Reading a nanobody interface on a YlbF family regulator

The surface this binder covers, on a bacterial YlbF family regulator, is almost entirely helical. Leucines and isoleucines offer hydrophobic footholds among acidic side chains and glutamines. The binder is a 126-residue nanobody, numbered sequentially rather than by an antibody scheme.

Target sequence: MKLLKLKTKDPEQASTLLQEAISNELKLIQTGIDQLQAEIRTFEQKYRQSSKEFFRKYQQGKAGDQSDFIDWAGLYQLLLDLRQESLQLKEIEICN

Starting design: QVQLVESGGGLVQAGGSLRLSCAVSGRTSRLEALGWFRQAPGKEREFVATITRIRGFPLYADSVKGRFTISRDTAKNMVFLQMNSLKIEDTALYYCAVIDLLRLGRGIVRDGATYWGQGTQVTVSS

In silico complex, binder last:
């Protein structure tokens, strides 16, 4: 864990504002995760396959080249990106 | 507000190469993916490529796989499309695009962008 140095006139107030900003961003990210999961579920039901298994085949070139598969892969990649962003934000510890 | 400015288009012979650039400015804190779309005369706008913000994972339309490469320069806030082995059917107006997570729906490859640039023309001649 490395420290990030910030300059401010009021460290206690700045800490509160940053924690609120991170909390609000995490809520927005979670809303996006939930929406992506719902969209992805429709593909999983249509094709009777988990997204993890589909994407493993997609990366290997074994899934095929239908437009549904590009959409599914794109949504799954956005989901993974949001999950990583959420983890990165949750790892921030604000120390006063 | 996000602003997208494309450059690098032009006239090129079939088999040739071009590199498109897109400068992204403005508020970018929720830009989940950057990409390229294109529209040929008399056709619907179609997906070309996207690259995700955090992991930088690229996706491509079938028609360009193996010929086009999307990349980004995070420090310069730019996205690029390297187009090799160009074909006459690649002739189109190419748009840089931003895909906003909060406006996602089905059809991300068809119409899933929140902000568009004005486009840069690519013309491939025989």
């Amino acid at each position: 864990m490395k420290l990030l140095k910030l300059k401010t006139k009021d460290p206690e107030q700045a800490s509160t504002l940053l924690q609120e900003a991170i909390s609000n961003e995490l809520k927005l990210i979670q809303t996006g995760i939930d929406q992506l999961q719902a969209e992805i579920r429709t593909f999983e039901q249509k094709y009777r396959q988990s997204s993890k298994e589909f994407f493993r085949k997609y990366q290997q070139g074994k899934a095929g080249d239908q437009s549904d598969f590009i959409d599914w892969a794109g949504l799954y990649q956005l989901l993974l990106d949001l999950r990583q962003e959420s983890l990165q934000l949750k790892e921030i510890e604000i120390c006063n | 507000q996000v602003q997208l400015v494309e450059s690098g288009g032009g006239l090129v012979q079939a088999g040739g190469s071009l590199r498109l650039s897109c400068a992204v400015s403005g508020r970018t804190s929720r830009l989940e993916a950057l990409g390229w779309f294109r529209q040929a005369p008399g056709k619907e706008r179609e997906f070309v490529a996207t690259i995700t913000r955090i992991r930088g994972f690229p996706l491509y339309a079938d028609s360009v796989k193996g010929r086009f490469t999307i990349s980004r320069d995070t420090a310069k806030n730019m996205v690029f499309l390297q187009m090799n082995s160009l074909k006459i059917e690649d002739t189109a107006l190419y748009y840089c695009a931003v895909i906003d997570l909060l406006r996602l729906g089905r059809g991300i490859v068809r119409d899933g962008a929140t902000y568009w640039g004005q486009g840069t023309q690519v013309t491939v001649s025989s």

All structures and binding outcomes here come from computation, not measurement. At the outset, the binder's CDR2 loop lies against target Gln77, Asp81 and Glu85, CDR1 reaches target Glu25 and Leu28, and CDR3 meets target Leu36, Ile70, Asp71 and Leu82. Each mutant is made from, and compared with, the best design so far, called the working design.

1. The CDR2 mutation p.Leu59Ile may render the binder less potent than the working design. Leu59 rests against target Tyr58 and Ala73, whereas the mutant cannot be placed reliably on the target. Isoleucine is equally hydrophobic but branches nearer the backbone, so shape probably matters here.

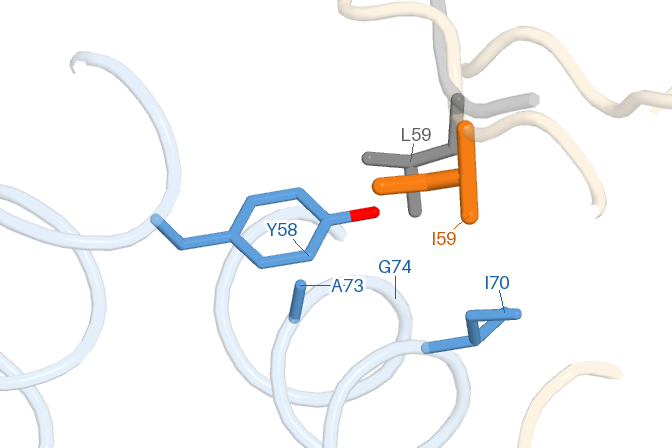
The p.Leu59Ile site with target Tyr58, Ile70, Ala73 and Gly74; close-ups show the old side chain in gray, the new in orange and target residues in blue. Only one of the repeated predictions is pictured each time, with dashes for its possible hydrogen bonds; the text goes by what most predictions agree on, which may be fewer bonds.

2. At the same position, p.Leu59Ala is likely a large setback. Again no dependable complex emerges. A methyl group presumably cannot fill the space leucine occupies beside target Tyr58 and Ala73. Leu59 stays.

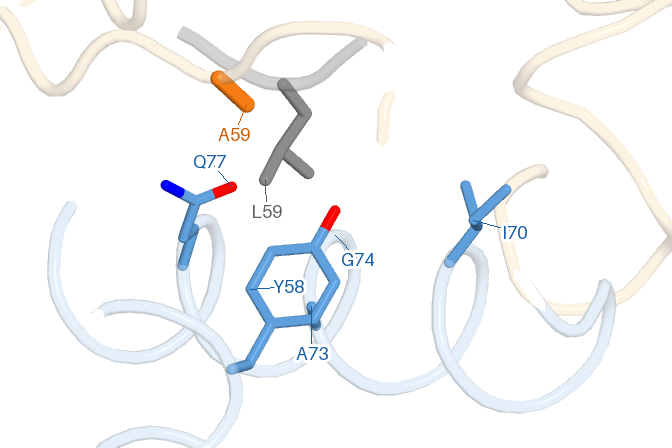
The p.Leu59Ala site with target Tyr58, Ile70, Ala73 and Gln77.

3. With p.Leu31Ile and p.Glu32Ile in CDR1 and p.Val109Ile in CDR3, the predicted outcome for target engagement is an improvement. Glu32 sits near the similarly charged target Glu85; Ile32 instead nestles against target Leu78 and Leu82. Position 109 moves from target Ile70 and Asp71 to Gly74 and Leu78, giving up a backbone hydrogen bond. Position 31 makes no lasting contact in either form. Trading repulsion for hydrophobic packing plausibly helps, though no mutation is isolated. All three enter the working design.

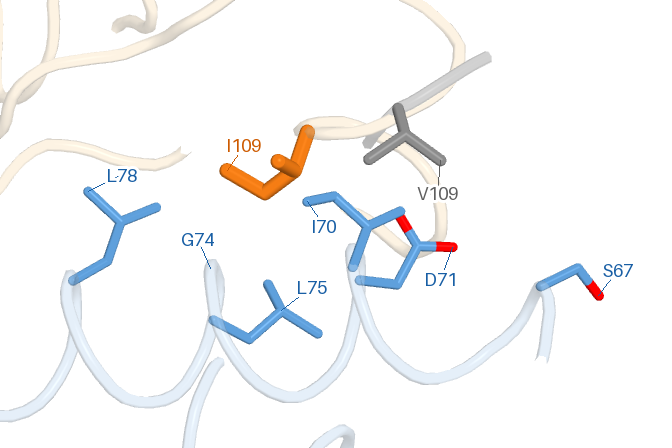
The p.Val109Ile site with target Ile70, Asp71, Gly74 and Leu78.

4. The mutant combining p.Thr52Tyr in CDR2 with p.Leu101Val and p.Arg106His in CDR3 is predicted to be a much weaker binder. In the working design, Thr52 fits against target Gln77 and hydrogen bonds to Asp81, Leu101 contacts target Leu28, Ile29 and Leu82, and Arg106 hydrogen bonds to target Thr42. The mutant has no trustworthy placement. Tyrosine may be too bulky or valine too short, but we cannot separate the causes.

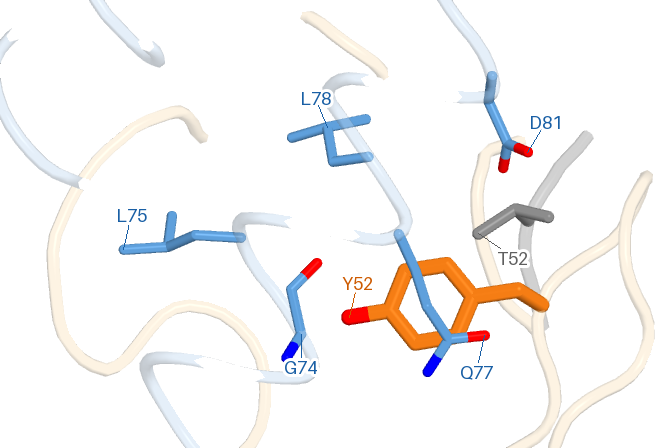
The p.Thr52Tyr site with target Gln77, Leu78 and Asp81.

5. Computed affinity after p.Ile32Ala, p.Leu59Val and p.Arg110Leu: greatly reduced. Ala32 only grazes target Leu78 and Asp81, and Val59 only brushes target Tyr58 and Ile70, where leucine sits snugly. In CDR3, Leu110 loses arginine's packing on target Ile70 and its salt bridge to Asp71. The earlier single mutants make position 59 a reasonable suspect.

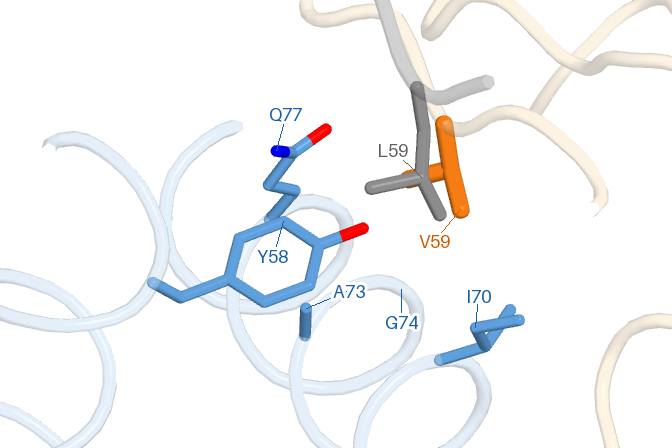
The p.Leu59Val site with target Tyr58, Ile70 and Gly74.

6. On this prediction, the CDR2 mutations p.Arg53Asn, p.Ile54Leu and p.Phe57Ser would leave binding about the same. Asn53 gives up the salt bridge to target Glu85 and the backbone hydrogen bond to Asp81, while Ser57 scarcely reaches target Gln77. Leu54 keeps its own backbone bond to target Asp81 and still lies against Gln84 and Glu85. New contacts from Leu59 to target Ala73 and Gln77 may compensate. The working design stands.

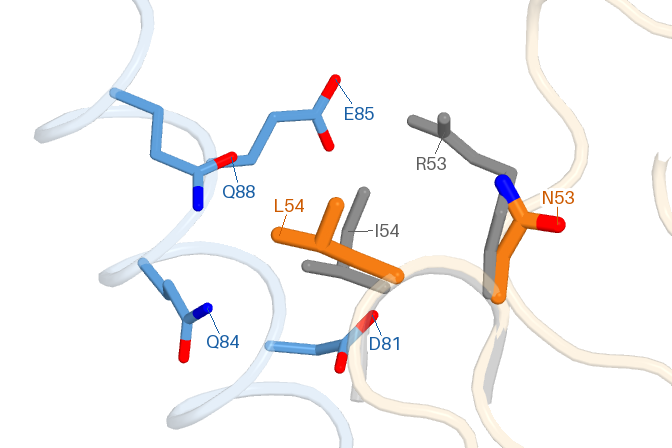
The p.Ile54Leu and p.Arg53Asn sites with target Asp81, Gln84 and Glu85.

7. The mutation p.Ile109Lys may leave the binder about as potent as before, and is not kept. Lysine leaves target Gly74 and Leu78 to lie against Asp71, while binder Ile108 takes over the Leu78 contact. Binder Arg110 loses its salt bridge to target Asp71. This loop seems able to redistribute its contacts.

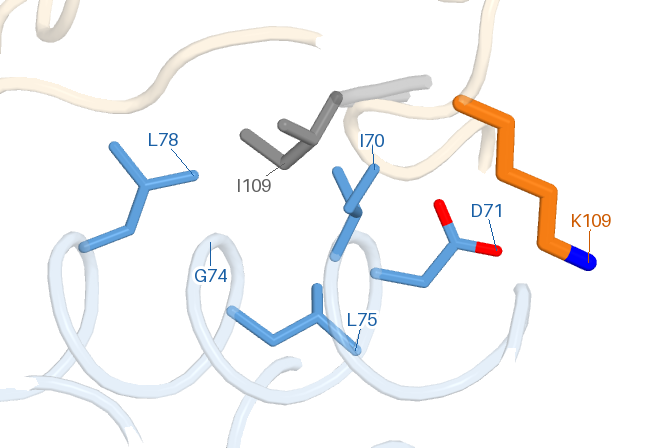
The p.Ile109Lys site with target Asp71, Gly74 and Leu78.

8. Next, p.Arg53Gly is likely a setback. The backbone hydrogen bond to target Asp81 survives, but the salt bridge to Glu85 goes, as does binder Ile32's contact with target Leu82. Mutant 6 loses both without a net cost, so they are an incomplete explanation. Glycine's flexibility may also loosen CDR2.

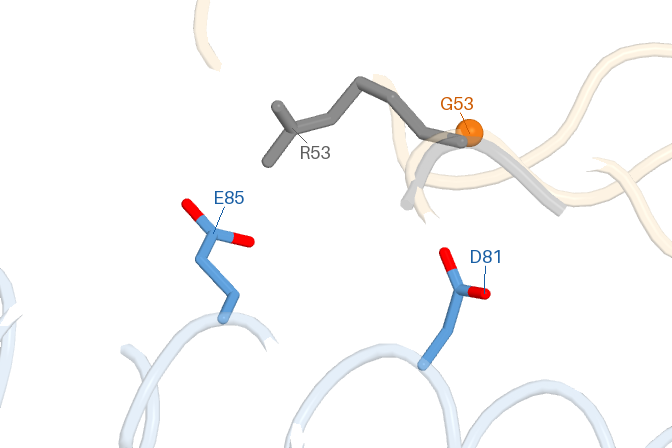
The p.Arg53Gly site with target Asp81 and Glu85.

9. For p.Ala33Tyr in CDR1, with p.Leu102Ile and p.Leu104Met in CDR3, the modelled outcome is a large loss of engagement. Ala33 lightly touches target Leu78, but Tyr33 finds no stable partner. Ile102 settles more closely on target Leu28, while Met104 keeps target Gly32 and loses Leu36. These modest changes do not readily explain so large a drop; the tyrosine ring may be hard to accommodate.

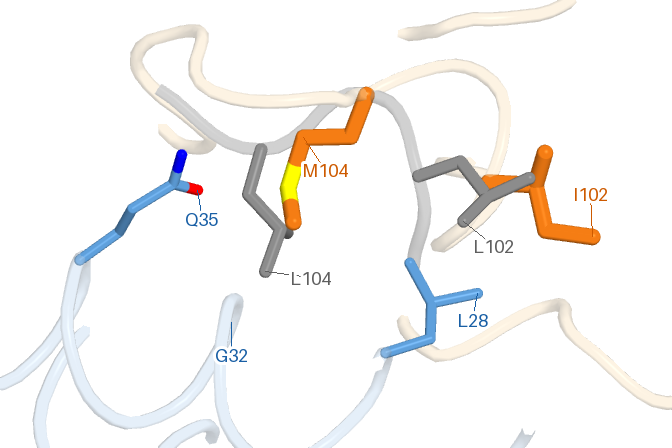
The p.Leu104Met and p.Leu102Ile sites with target Leu28, Gly32 and Gln35, the old binder laid onto the new pose.

10. The p.Ile32Ala, p.Arg106His and p.Ile109Pro mutant is predicted to bind much like the working design, which stays. Ala32 loses close packing on target Leu78 and Leu82, His106 loses the hydrogen bond to target Thr42, and Pro109 shifts to target Ile70 and Asp71. Binder Thr52 and Ile108 now cover target Leu78, perhaps compensating. This suggests that p.Arg106His and p.Ile32Ala are not the main causes of the drops in mutants 4 and 5.

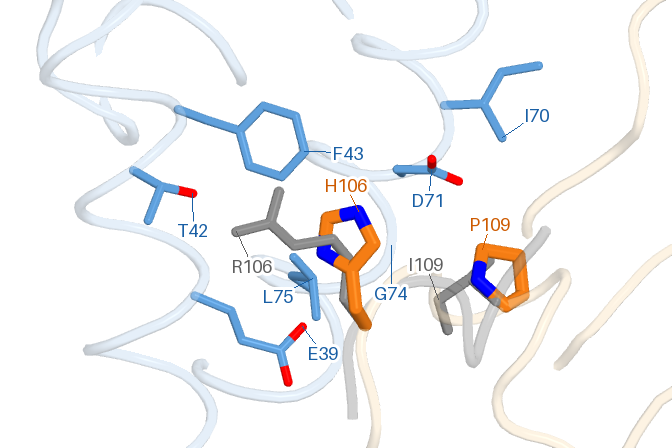
The p.Ile109Pro and p.Arg106His sites with target Glu39, Thr42, Ile70 and Asp71.

11. Expected affinity after p.Gly56Ser, p.Leu59Ala and p.Leu102Tyr: sharply reduced. Beforehand, Gly56 and Leu102 only skim target Asp81 and Leu28 respectively, while Leu59 presses against target Tyr58 and Ile70. Afterwards, the binder's position is uncertain. Given mutant 2, the alanine could be enough to account for this.

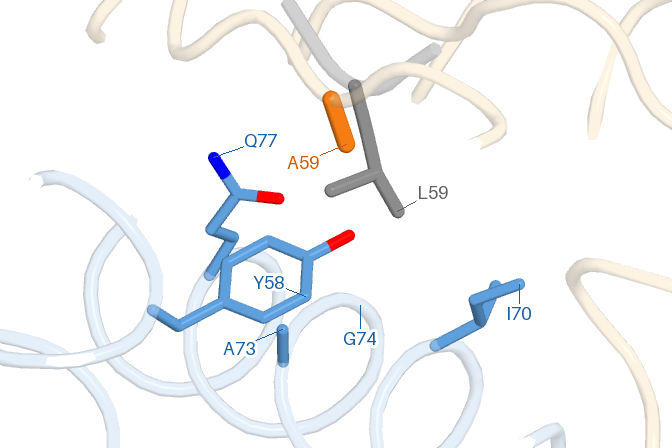
The p.Leu59Ala site with target Tyr58, Ile70 and Ala73.

12. On this prediction, p.Thr52Glu, p.Leu59Thr and p.Arg110Asn would make binding far weaker. With no reliable complex, we must reason from the old contacts. Glutamate would replace a hydrogen bond to target Asp81 with a like charge, threonine offers target Tyr58 and Ile70 less hydrophobic surface, and asparagine cannot form a salt bridge with target Asp71. Any of these could contribute.

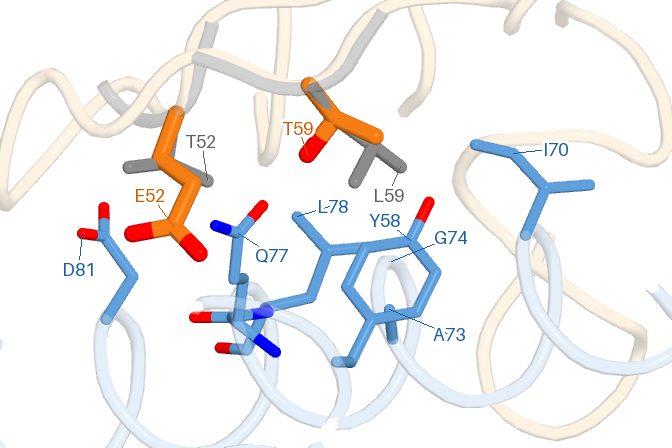
The p.Thr52Glu and p.Leu59Thr sites with target Tyr58, Ile70, Gln77 and Asp81, the mutant laid onto the earlier design's pose.

13. Together, p.Pro58Gln, p.Leu59Ala and p.Ile109His may render the binder far less potent. In CDR2, Gln58 loses the backbone hydrogen bond to target Gln77, and Ala59 falls away from target Tyr58 and Ile70. His109 moves to target Ile70, which the binder's framework Phe47 no longer contacts. Losing Leu59 is again a plausible cause.

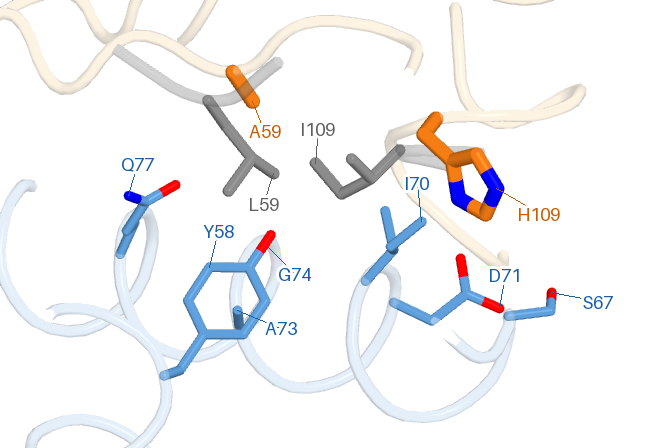
The p.Ile109His and p.Leu59Ala sites with target Tyr58, Ile70, Gly74 and Gln77.

14. The CDR3 combination p.Leu102Ile, p.Leu104Ile and p.Ile109His is likely a setback. Position 102 remains marginal at target Leu28, and Ile104 preserves the contacts with target Gly32 and Leu36. His109 exchanges target Gly74 and Leu78 for Ile70 and Asp71. Proline makes that same exchange in mutant 10 without a net penalty, so the contacts leave this loss unexplained.

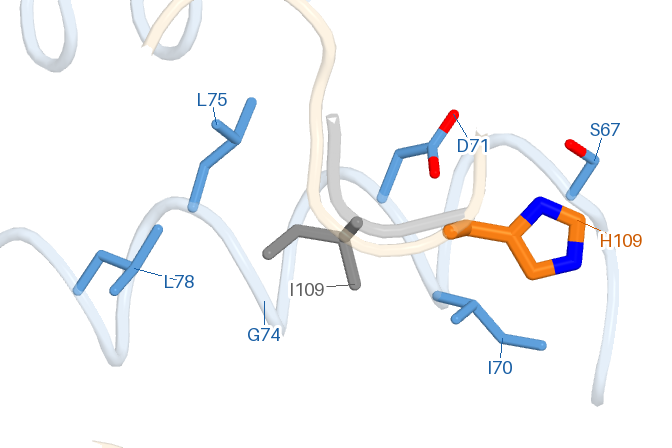
The p.Ile109His site with target Ile70, Asp71, Gly74 and Leu78.

15. The computed outcome of p.Ile108Pro, also in CDR3, is improved engagement. Isoleucine only grazes target Leu75, and proline is similarly remote from target Leu75 and Glu39, so direct contact does not account for the gain. Proline restricts the backbone and may hold the loop in a suitable shape. It joins the working design.

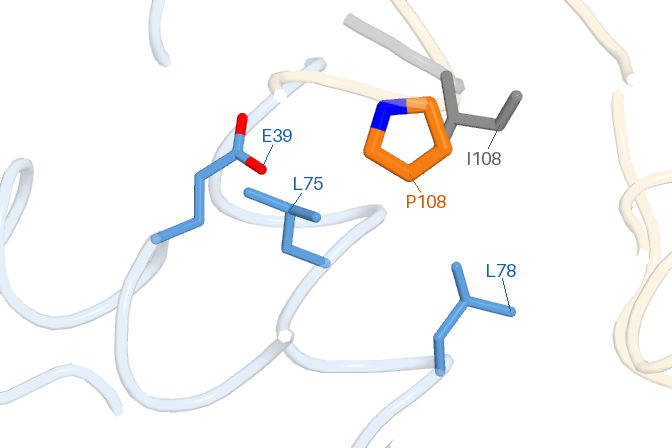
The p.Ile108Pro site with target Glu39, Leu75 and Leu78.

16. The p.Ala33Leu, p.Arg53Lys and p.Arg55Asn mutant is predicted to be a stronger binder than the working design. Leu33 turns a glancing touch on target Leu78 into real packing. Lys53 preserves the salt bridge to target Glu85 and the backbone bond to Asp81. In CDR2, Asn55 gives up arginine's packing on target Asp81 and Gln84, but adds a side-chain hydrogen bond to Asp81 alongside the backbone one. Elsewhere, binder Arg30 regains a salt bridge to target Glu25, and binder Gly105 gains a backbone bond to target Glu39. The credit cannot be divided, and all three mutations are kept.

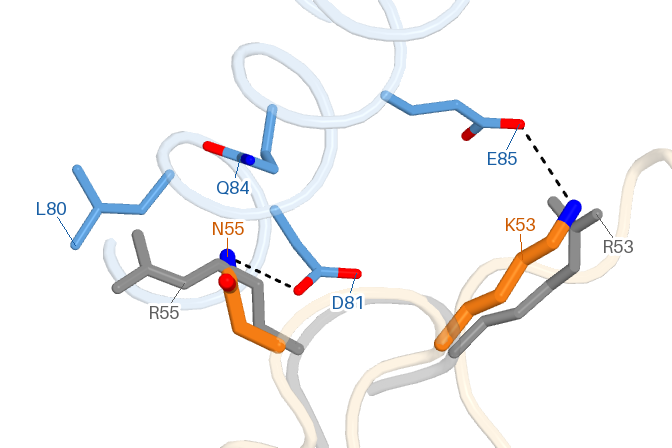
The p.Arg55Asn and p.Arg53Lys sites with target Leu80, Asp81, Gln84 and Glu85.

Mutant 16 is the best design overall, with a confidently modelled interface and predicted binding far better than the starting design's. It carries p.Leu31Ile, p.Glu32Ile, p.Ala33Leu, p.Arg53Lys, p.Arg55Asn, p.Ile108Pro and p.Val109Ile.

Final design: QVQLVESGGGLVQAGGSLRLSCAVSGRTSRIILLGWFRQAPGKEREFVATITKINGFPLYADSVKGRFTISRDTAKNMVFLQMNSLKIEDTALYYCAVIDLLRLGRGPIRDGATYWGQGTQVTVSS

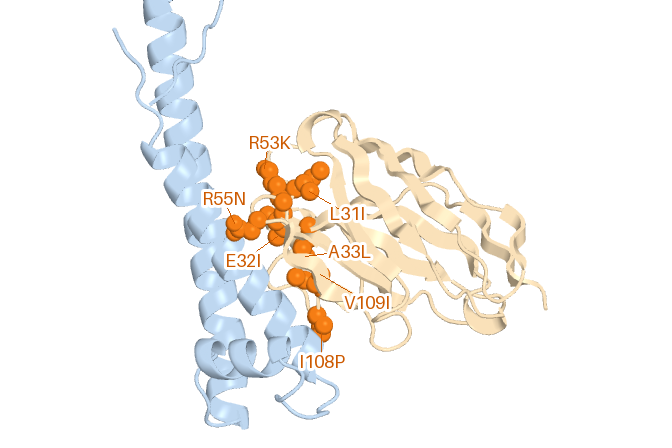
The whole final complex, with the target in pale blue, the binder in pale orange and side chains that differ from the start as orange spheres.

What does this target want from a binder? The predictions favor aliphatic side chains against its hydrophobic patches: binder Leu59 at target Ile70, Ile32 and Leu33 around target Leu78, Leu101 at target Leu28, Ile29 and Leu82, and Leu104 at target Gly32 and Leu36. The evidence is firmest for Leu59, since every mutant replacing it fares worse.

They also favor hydrogen bonds to target Asp81, from binder Thr52, Asn55 and the backbone of positions 53 to 55. Binder Arg30, Lys53 and Arg110 suit target Glu25, Glu85 and Asp71 respectively, although individual salt bridges can be lost without a net cost. Proline is favored at binder position 108, while position 109 accepts varied side chains.

On the binder, the predictions argue against shorter or beta-branched residues at 59 and glycine at 53. More tentatively, because the evidence comes from combined mutations, they disfavor tyrosine at 33 or 52, and glutamate at 32 or 52, close to the target's own acidic residues.